Antibody replacements against a DUF4878 domain-containing protein

The target is a DUF4878 domain-containing protein from Fusobacterium: MKKIFILMILGIFLTSCSNIGKREEITLKEKESLIVLIEDIKNNLQKGETELLEKTLIPSIRNNFAKDEIQNINFSKVNIFNSKPKFLGERATNIVGFNVQSSTIYYEVEYQLKNEEWKIVKFKERRR

The starting binder is an antibody Fv, with its heavy chain (HC) and light chain (LC) each numbered sequentially: VH: EVQLQQSGPELVKPGASVKVSCKASGYIFTFYAMYWVKQNHGESLEWIAYILPLLGIVFYNQKFQGKATVTLDKSSSTAFMHLNSLTSEDSAVYYCARTDKSEDFWGQGTLVTVSA VL: QAVVTQESALTTSPGETVTLTCRSSTGAVTTSHNVNWVQEKPDHLFSGLIGVTDKRFPGVPARFSGSLTGDKAVLTITGAQTEDEAIYFCALAYKGDRVFGGGTKLTVL

Predicted starting complex, target first:
Amino acid sequence: MKKIFILMILGIFLTSCSNIGKREEITLKEKESLIVLIEDIKNNLQKGETELLEKTLIPSIRNNFAKDEIQNINFSKVNIFNSKPKFLGERATNIVGFNVQSSTIYYEVEYQLKNEEWKIVKFKERRR
Amino acid sequence: EVQLQQSGPELVKPGASVKVSCKASGYIFTFYAMYWVKQNHGESLEWIAYILPLLGIVFYNQKFQGKATVTLDKSSSTAFMHLNSLTSEDSAVYYCARTDKSEDFWGQGTLVTVSA
Amino acid sequence: QAVVTQESALTTSPGETVTLTCRSSTGAVTTSHNVNWVQEKPDHLFSGLIGVTDKRFPGVPARFSGSLTGDKAVLTITGAQTEDEAIYFCALAYKGDRVFGGGTKLTVL
Repeated sequence: MKKIFILMILGIFLTSCSNIGKREEITLKEKESLIVLIEDIKNNLQKGETELLEKTLIPSIRNNFAKDEIQNINFSKVNIFNSKPKFLGERATNIVGFNVQSSTIYYEVEYQLKNEEWKIVKFKERRR
Repeated sequence: EVQLQQSGPELVKPGASVKVSCKASGYIFTFYAMYWVKQNHGESLEWIAYILPLLGIVFYNQKFQGKATVTLDKSSSTAFMHLNSLTSEDSAVYYCARTDKSEDFWGQGTLVTVSA
Repeated sequence: QAVVTQESALTTSPGETVTLTCRSSTGAVTTSHNVNWVQEKPDHLFSGLIGVTDKRFPGVPARFSGSLTGDKAVLTITGAQTEDEAIYFCALAYKGDRVFGGGTKLTVL
């Protein structure tokens, strides 16, 4: 009787976990929208316009301080490049590089599709 | 309170290198921009590097590119500045300073003397 | 490259009002330059006085005030004291850069 009850609970839990929280696939249009967003952010930054990047960041204490740092970047001295995003459902990841004068800084960036908009949910300086 | 504690004075020979440290306390190191400043003989000030520590970005004054290299140790809340290929023109007092919109805090300065 | 210009030296007396000026080679000094005023006392003791053009830092005496007048930034010391004998630097922000003036040596006799 305990074994049957445990199996029923595990079965329900496993089924519930497999259905929680995200689609296994997103549309090609949704994938392309991230690629377009990344290019739009880069183009705006090259004009000195930081608003789109700031809006794309998920609100947090850390990201609010990142917005302050972003506003202090002289983008005429920065070249920005990125890897092609890798998608896993409604999440994506890539590598973004900032070539700053004679050095390059790499970030591991995580994106999430939220309410039909992509947001940056995490970024981390990449160490070798 | 906010403090920026710098390493002690250095007396070095021409051609040597020196590493100056700046340990921050009393605030969250990665939340405030920082800069390194050189004070010359004539008491003029030149900025060397502007550091955005959360992103890990360092901007150098072009005059100091190749001369100065800034690194950060976030775990110890410490910034480092390496000066290479020292000449008598590098003899100065070097400061780290933390800045934001409403406050500036300065380290006590580090005297570097380059003497034959 | 921008140059920030200050008087090299000024002399005042206790109780007098003195003004120090700060000019930019690029044109008028505006609030976008986020003018800072910094005091250097003997033995390289640097203390921030004024940030964001006119905001006194905590603990700074009320006799220090910052403003913009004409095309320049101004530090005013109303009722100078002997302890105000120091070198005063202004610094201007130019998007990702900060440029210091040459400093004004203030003597209080």

All structures and outcomes here are computed predictions, not measurements, and real binding may differ.

Is the HC I57L version a better binder than the starting design? Yes, it is predicted to be better. In CDR-H2, the isoleucine rests against the target's nonpolar I73, F98, V100 and I105, while the leucine keeps steady contact only with I73 and I105. The contacts do not explain the gain, though a side chain that branches farther from the backbone may fit more comfortably. This version becomes the template, the best design so far, on which the next step builds.

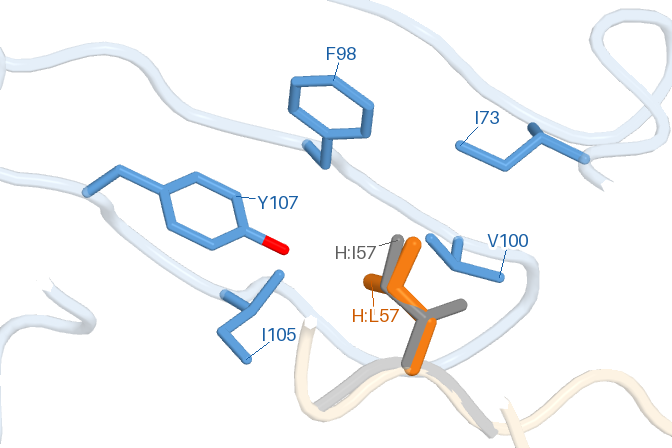
HC I57L is shown with target I73, F98, V100, I105 and Y107, with the old side chain in gray, the new one in orange and target residues in blue. Dashes in these pictures mark polar contacts in a single prediction; the discussion ignores those that don't recur across predictions.

Is HC L55F harmful or helpful? Harmful, according to the prediction. This CDR-H2 leucine lies against target E69 and F123, and its backbone hydrogen-bonds to E69 and Y107. Phenylalanine also reaches target A66, I70 and I73, but the backbone bond to E69 disappears. HC L54 loses its own bond to E69, HC L52 loses contact with E69, and HC F59 parts from target I73. The larger ring seems to make room at its neighbors' expense, and the template keeps leucine.

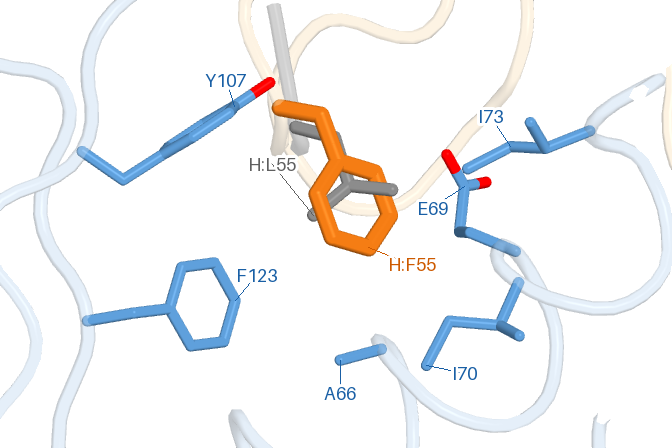
HC L55F is shown with target A66, E69, I70, I73, Y107 and F123.

Would HC G56S help or hurt the interaction with the target? Neither, really, as modelled. The glycine in CDR-H2 only grazes target I105 and E125, whereas serine forms a hydrogen bond to E125. Such a bond may do little more than replace those that both groups could make with water. The template is unchanged.

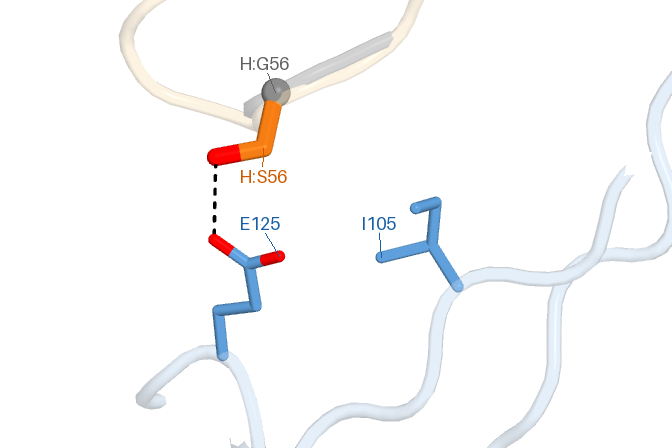
HC G56S is shown with target I105 and E125.

Does HC A33G weaken the interaction between the binder and the target? Yes, it is predicted to weaken it greatly. This CDR-H1 alanine has no steady contact with the target, yet with glycine the binder can no longer be placed reliably. Lost contacts cannot account for that. Removing the methyl group may leave a gap within the antibody or loosen the loop, so alanine stays.

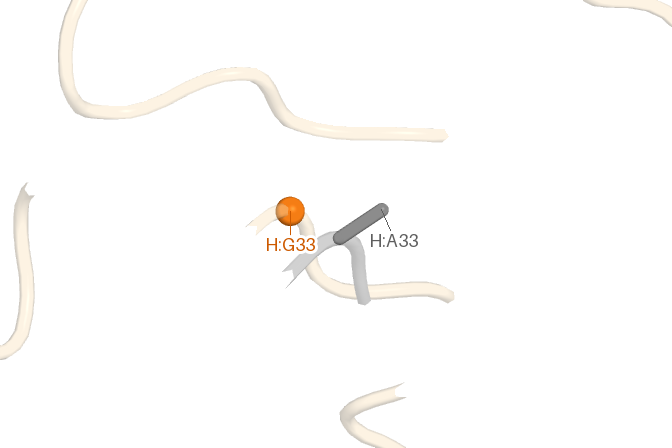
HC A33G is shown, with no target residue near enough to be drawn.

What would you expect if HC V58I were applied to the template? Expect weaker binding, likely. Valine and isoleucine at this CDR-H2 position both merely brush target V100 and Q101, so the contacts offer no explanation. The extra carbon may crowd the antibody's own structure. Valine is retained.

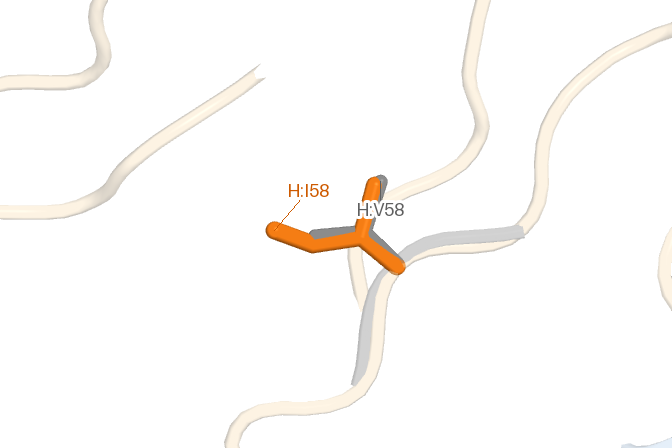
HC V58I is shown, with no target residue within drawing range.

Is the LC D97E version a better binder than the template? Yes, the prediction favors it. The aspartate in CDR-L3 forms a salt bridge with K77, in a target loop. Glutamate preserves that bridge and adds a hydrogen bond to target N74. Its extra methylene group probably lets the same negative charge reach both partners. The template now carries LC D97E along with HC I57L.

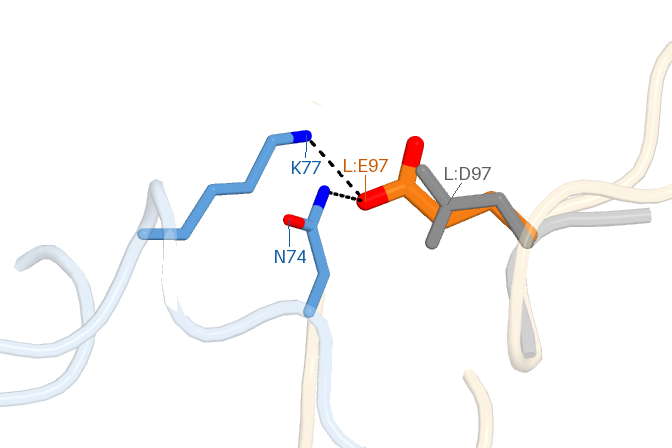
LC D97E is shown with target N74 and K77.

Is HC L55F harmful or helpful on this updated template? Harmful, the model suggests. Leucine here touches target E69, I70 and F123. Phenylalanine adds contact with target A66, I73 and Y107, but again the backbones of HC positions 54 and 55 lose their bonds to E69. This time HC Y50 and HC L52 also let go of target N72. In both settings the ring appears to unsettle the surrounding loop, and leucine remains.

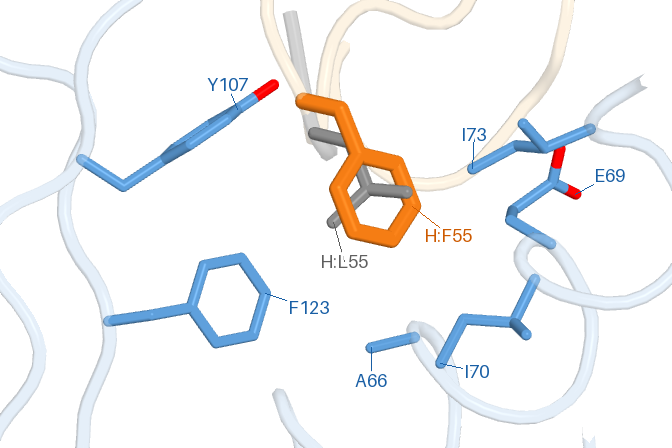
HC L55F is shown among target A66, E69, I70, I73, Y107 and F123.

Would HC F31D help or hurt the interaction? It is predicted to hurt badly. The CDR-H1 phenylalanine leans on I61 and F65, a nonpolar patch on a helical part of the target. With aspartate, the model finds no dependable arrangement of the complex. A short, charged side chain is presumably unable to cover that patch and costly to bury against it. The replacement is dropped.

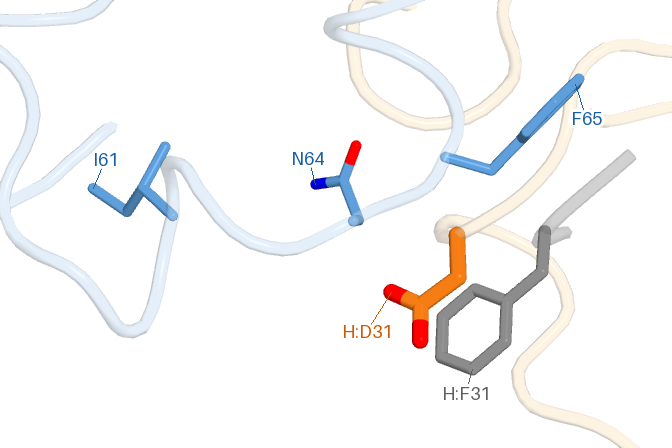
HC F31D is shown with target I61, N64 and F65.

Does HC G56S weaken the interaction now that LC E97 is present? No, the predicted interaction is essentially unaffected. Serine again turns glycine's faint contact with target I105 and E125 into a hydrogen bond to E125. The position evidently tolerates a small polar side chain, but the added bond brings no clear benefit on either template. Glycine is kept.

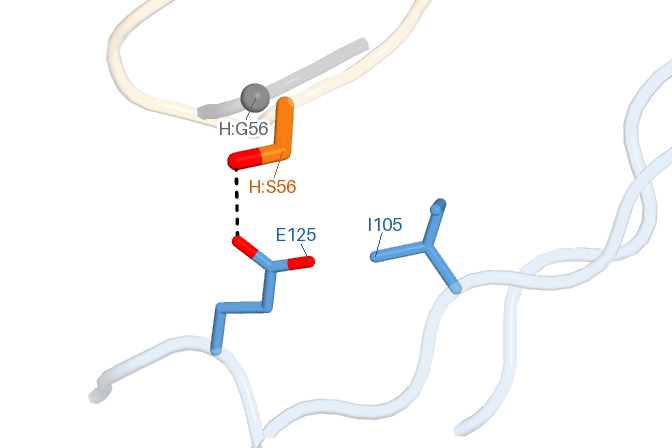
HC G56S is shown beside target I105 and E125.

What would you expect from LC K95V? Expect much weaker binding, going by the prediction. The CDR-L3 lysine lies along target I73 and N74, while valine touches only N74. LC E97 also loses its hydrogen bond to N74, and HC Y50 and HC L52 lose their hold on target N72. Lysine makes no salt bridge to the target here, so its value may lie in its long carbon stem, which short, branched valine cannot match. The template retains lysine.

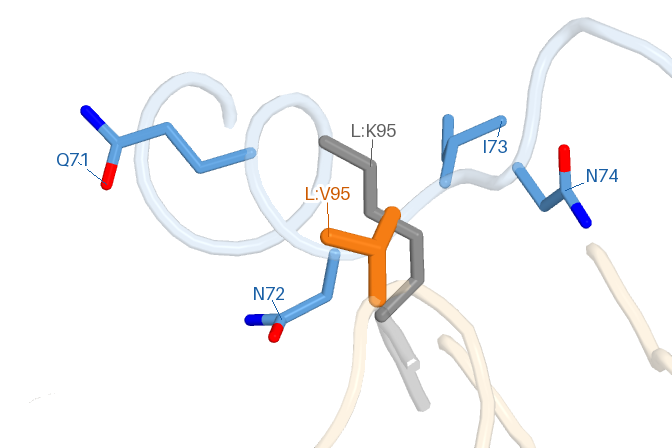
LC K95V is shown with target Q71, N72, I73 and N74.

Does HC Y50L make a better binder than the template? No, it is predicted to make a far poorer one. The CDR-H2 tyrosine hydrogen-bonds to the backbone of target N72, and with leucine the binder's placement becomes uncertain. Leucine has neither the hydroxyl group nor the flat ring, and this step cannot tell which loss matters more. Tyrosine stays.

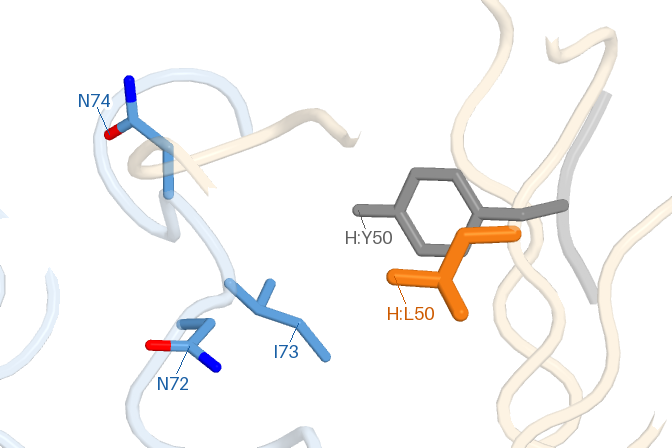
HC Y50L is shown with target N72, I73 and N74.

Is LC G96P harmful or helpful? Very harmful, as modelled. This CDR-L3 glycine makes a backbone-to-backbone hydrogen bond with target N72, and the proline version yields no trustworthy binding geometry. Proline lacks a backbone NH and cannot adopt many of the angles open to glycine, either of which could spoil such a close approach. The replacement is not adopted.

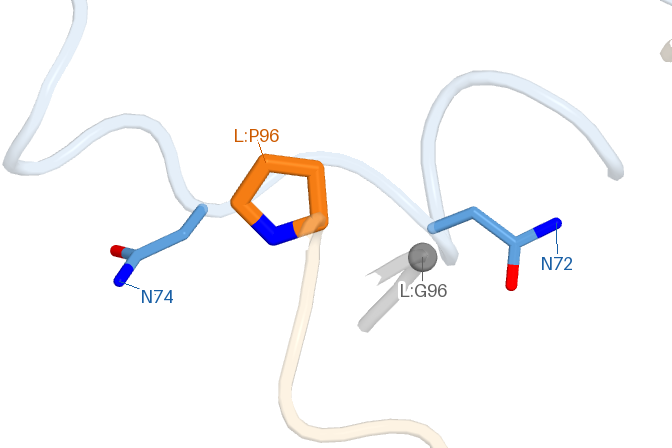
LC G96P is shown with target N72 and N74.

Would HC L55T help or hurt? The prediction is that it hurts severely. Threonine keeps the backbone bonds to target E69 and Y107 and adds a side-chain hydrogen bond to E69, but it gives up leucine's contacts with target I70 and F123. Elsewhere, HC L54 gains contact with E69, while HC F31 slips off target I61. The new polar bond apparently cannot make up for leaving a nonpolar space underfilled. The template keeps leucine.

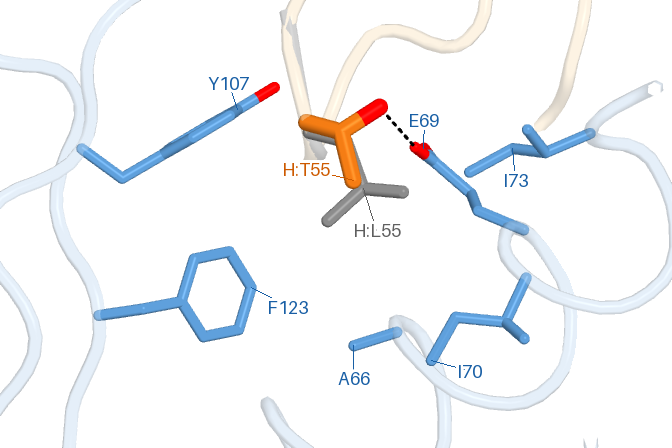
HC L55T is shown with target A66, E69, I70, I73, Y107 and F123.

Does HC Y50K weaken the interaction? Yes, the computed weakening is large. Like tyrosine, lysine hydrogen-bonds to the backbone of target N72. HC L55 gains contact with target Y107, but LC E97 loses its bond to target N74. Since lysine fares badly even with the N72 bond intact, and leucine fares badly too, the shape and bulk of the tyrosine ring probably matter. Lysine's charge may add a further cost. Tyrosine is retained.

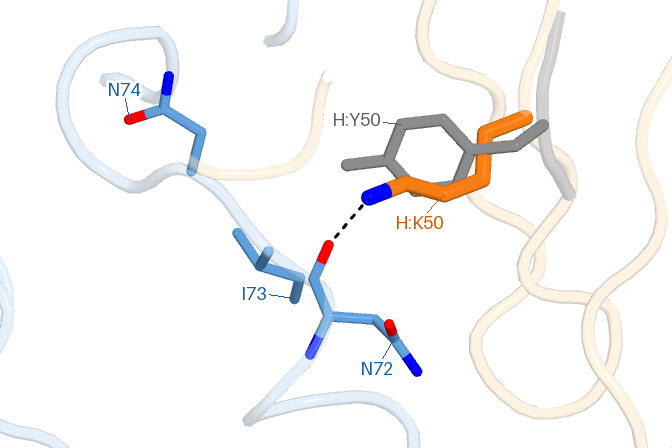
HC Y50K is shown with target N72, I73 and N74.

What would you expect if HC L55K were applied to the template? Expect much weaker binding, in all likelihood. Leucine nestles against target E69, I70 and F123, whereas the lysine version has no reliably predicted position on the target. The nearby negative charge of E69 does not rescue it. Together with the phenylalanine and threonine results, this suggests a site that needs a nonpolar side chain of about leucine's size. Leucine stays.

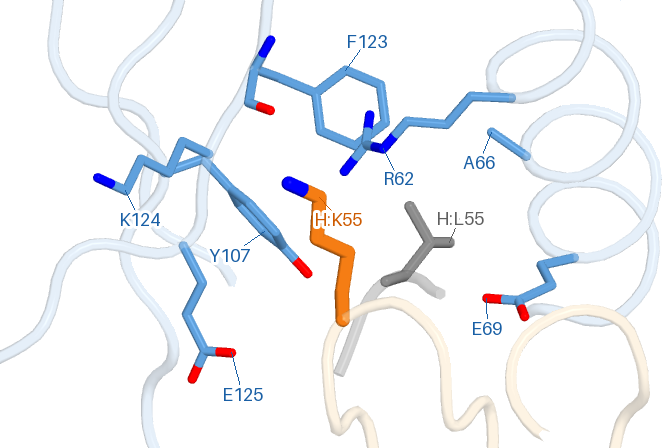
HC L55K is laid onto the template's pose, with target R62, A66, E69, Y107, F123, K124 and E125.

Is the HC F59H version a better binder than the template? No, it is predicted to be much poorer. The CDR-H2 phenylalanine sits against target I73, V78 and V100, and with histidine the model cannot settle on a convincing complex. Histidine keeps a ring, but a smaller and more polar one, whose nitrogens would probably lack partners among these hydrocarbon side chains. The template keeps phenylalanine.

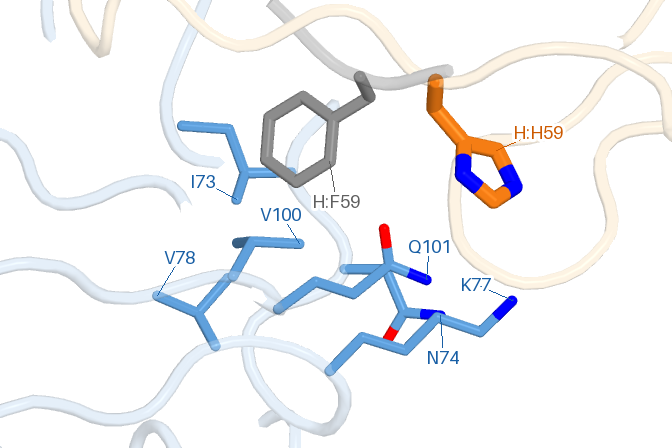
HC F59H is shown with target I73, N74, K77, V78, V100 and Q101.

The best design overall carries HC I57L and LC D97E. It is predicted to bind far better than the starting design, with moderate confidence in the modelled interface.

Its sequence is: VH: EVQLQQSGPELVKPGASVKVSCKASGYIFTFYAMYWVKQNHGESLEWIAYILPLLGLVFYNQKFQGKATVTLDKSSSTAFMHLNSLTSEDSAVYYCARTDKSEDFWGQGTLVTVSA VL: QAVVTQESALTTSPGETVTLTCRSSTGAVTTSHNVNWVQEKPDHLFSGLIGVTDKRFPGVPARFSGSLTGDKAVLTITGAQTEDEAIYFCALAYKGERVFGGGTKLTVL

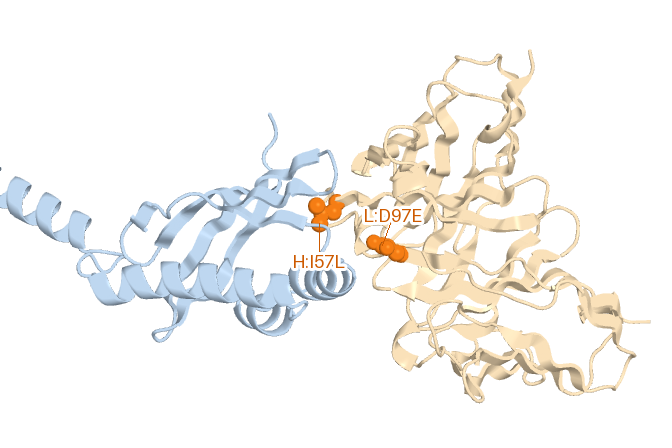
The whole final complex is shown with the target in pale blue, the binder in pale orange and the side chains that differ from the start as orange spheres.

Against this target, the predictions favor well-fitted nonpolar side chains, mostly in CDR-H2. They prefer leucine at HC 55 against target I70 and F123, leucine at HC 57 by target I73, F98 and I105, and phenylalanine at HC 59 over target I73, V78 and V100. Phenylalanine at HC 31 covers target I61 and F65. HC L52 and HC L54 also lie on the helical surface, and HC Y60 and HC Q65 hydrogen-bond to target Q101, though none of these four is tested by replacement.

The favored polar contacts center on target E69, N72, N74 and K77. The backbones of HC 54 and HC 55 bond to E69, while tyrosine at HC 50 and glycine at LC 96 hold the backbone of N72. The long lysine at LC 95 lies along target I73 and N74, and glutamate at LC 97 reaches both N74 and K77.

The predictions argue against polar or charged side chains at HC 31, 55 and 59, a bulky ring at HC 55, leucine or lysine at HC 50, valine at LC 95 and proline at LC 96. They also favor leaving HC A33 and HC V58 alone, although these have little or no contact with the target. Glycine and serine do about equally well at HC 56. An added contact or hydrogen bond is therefore not enough in itself, and seems most useful when the surrounding fit is preserved.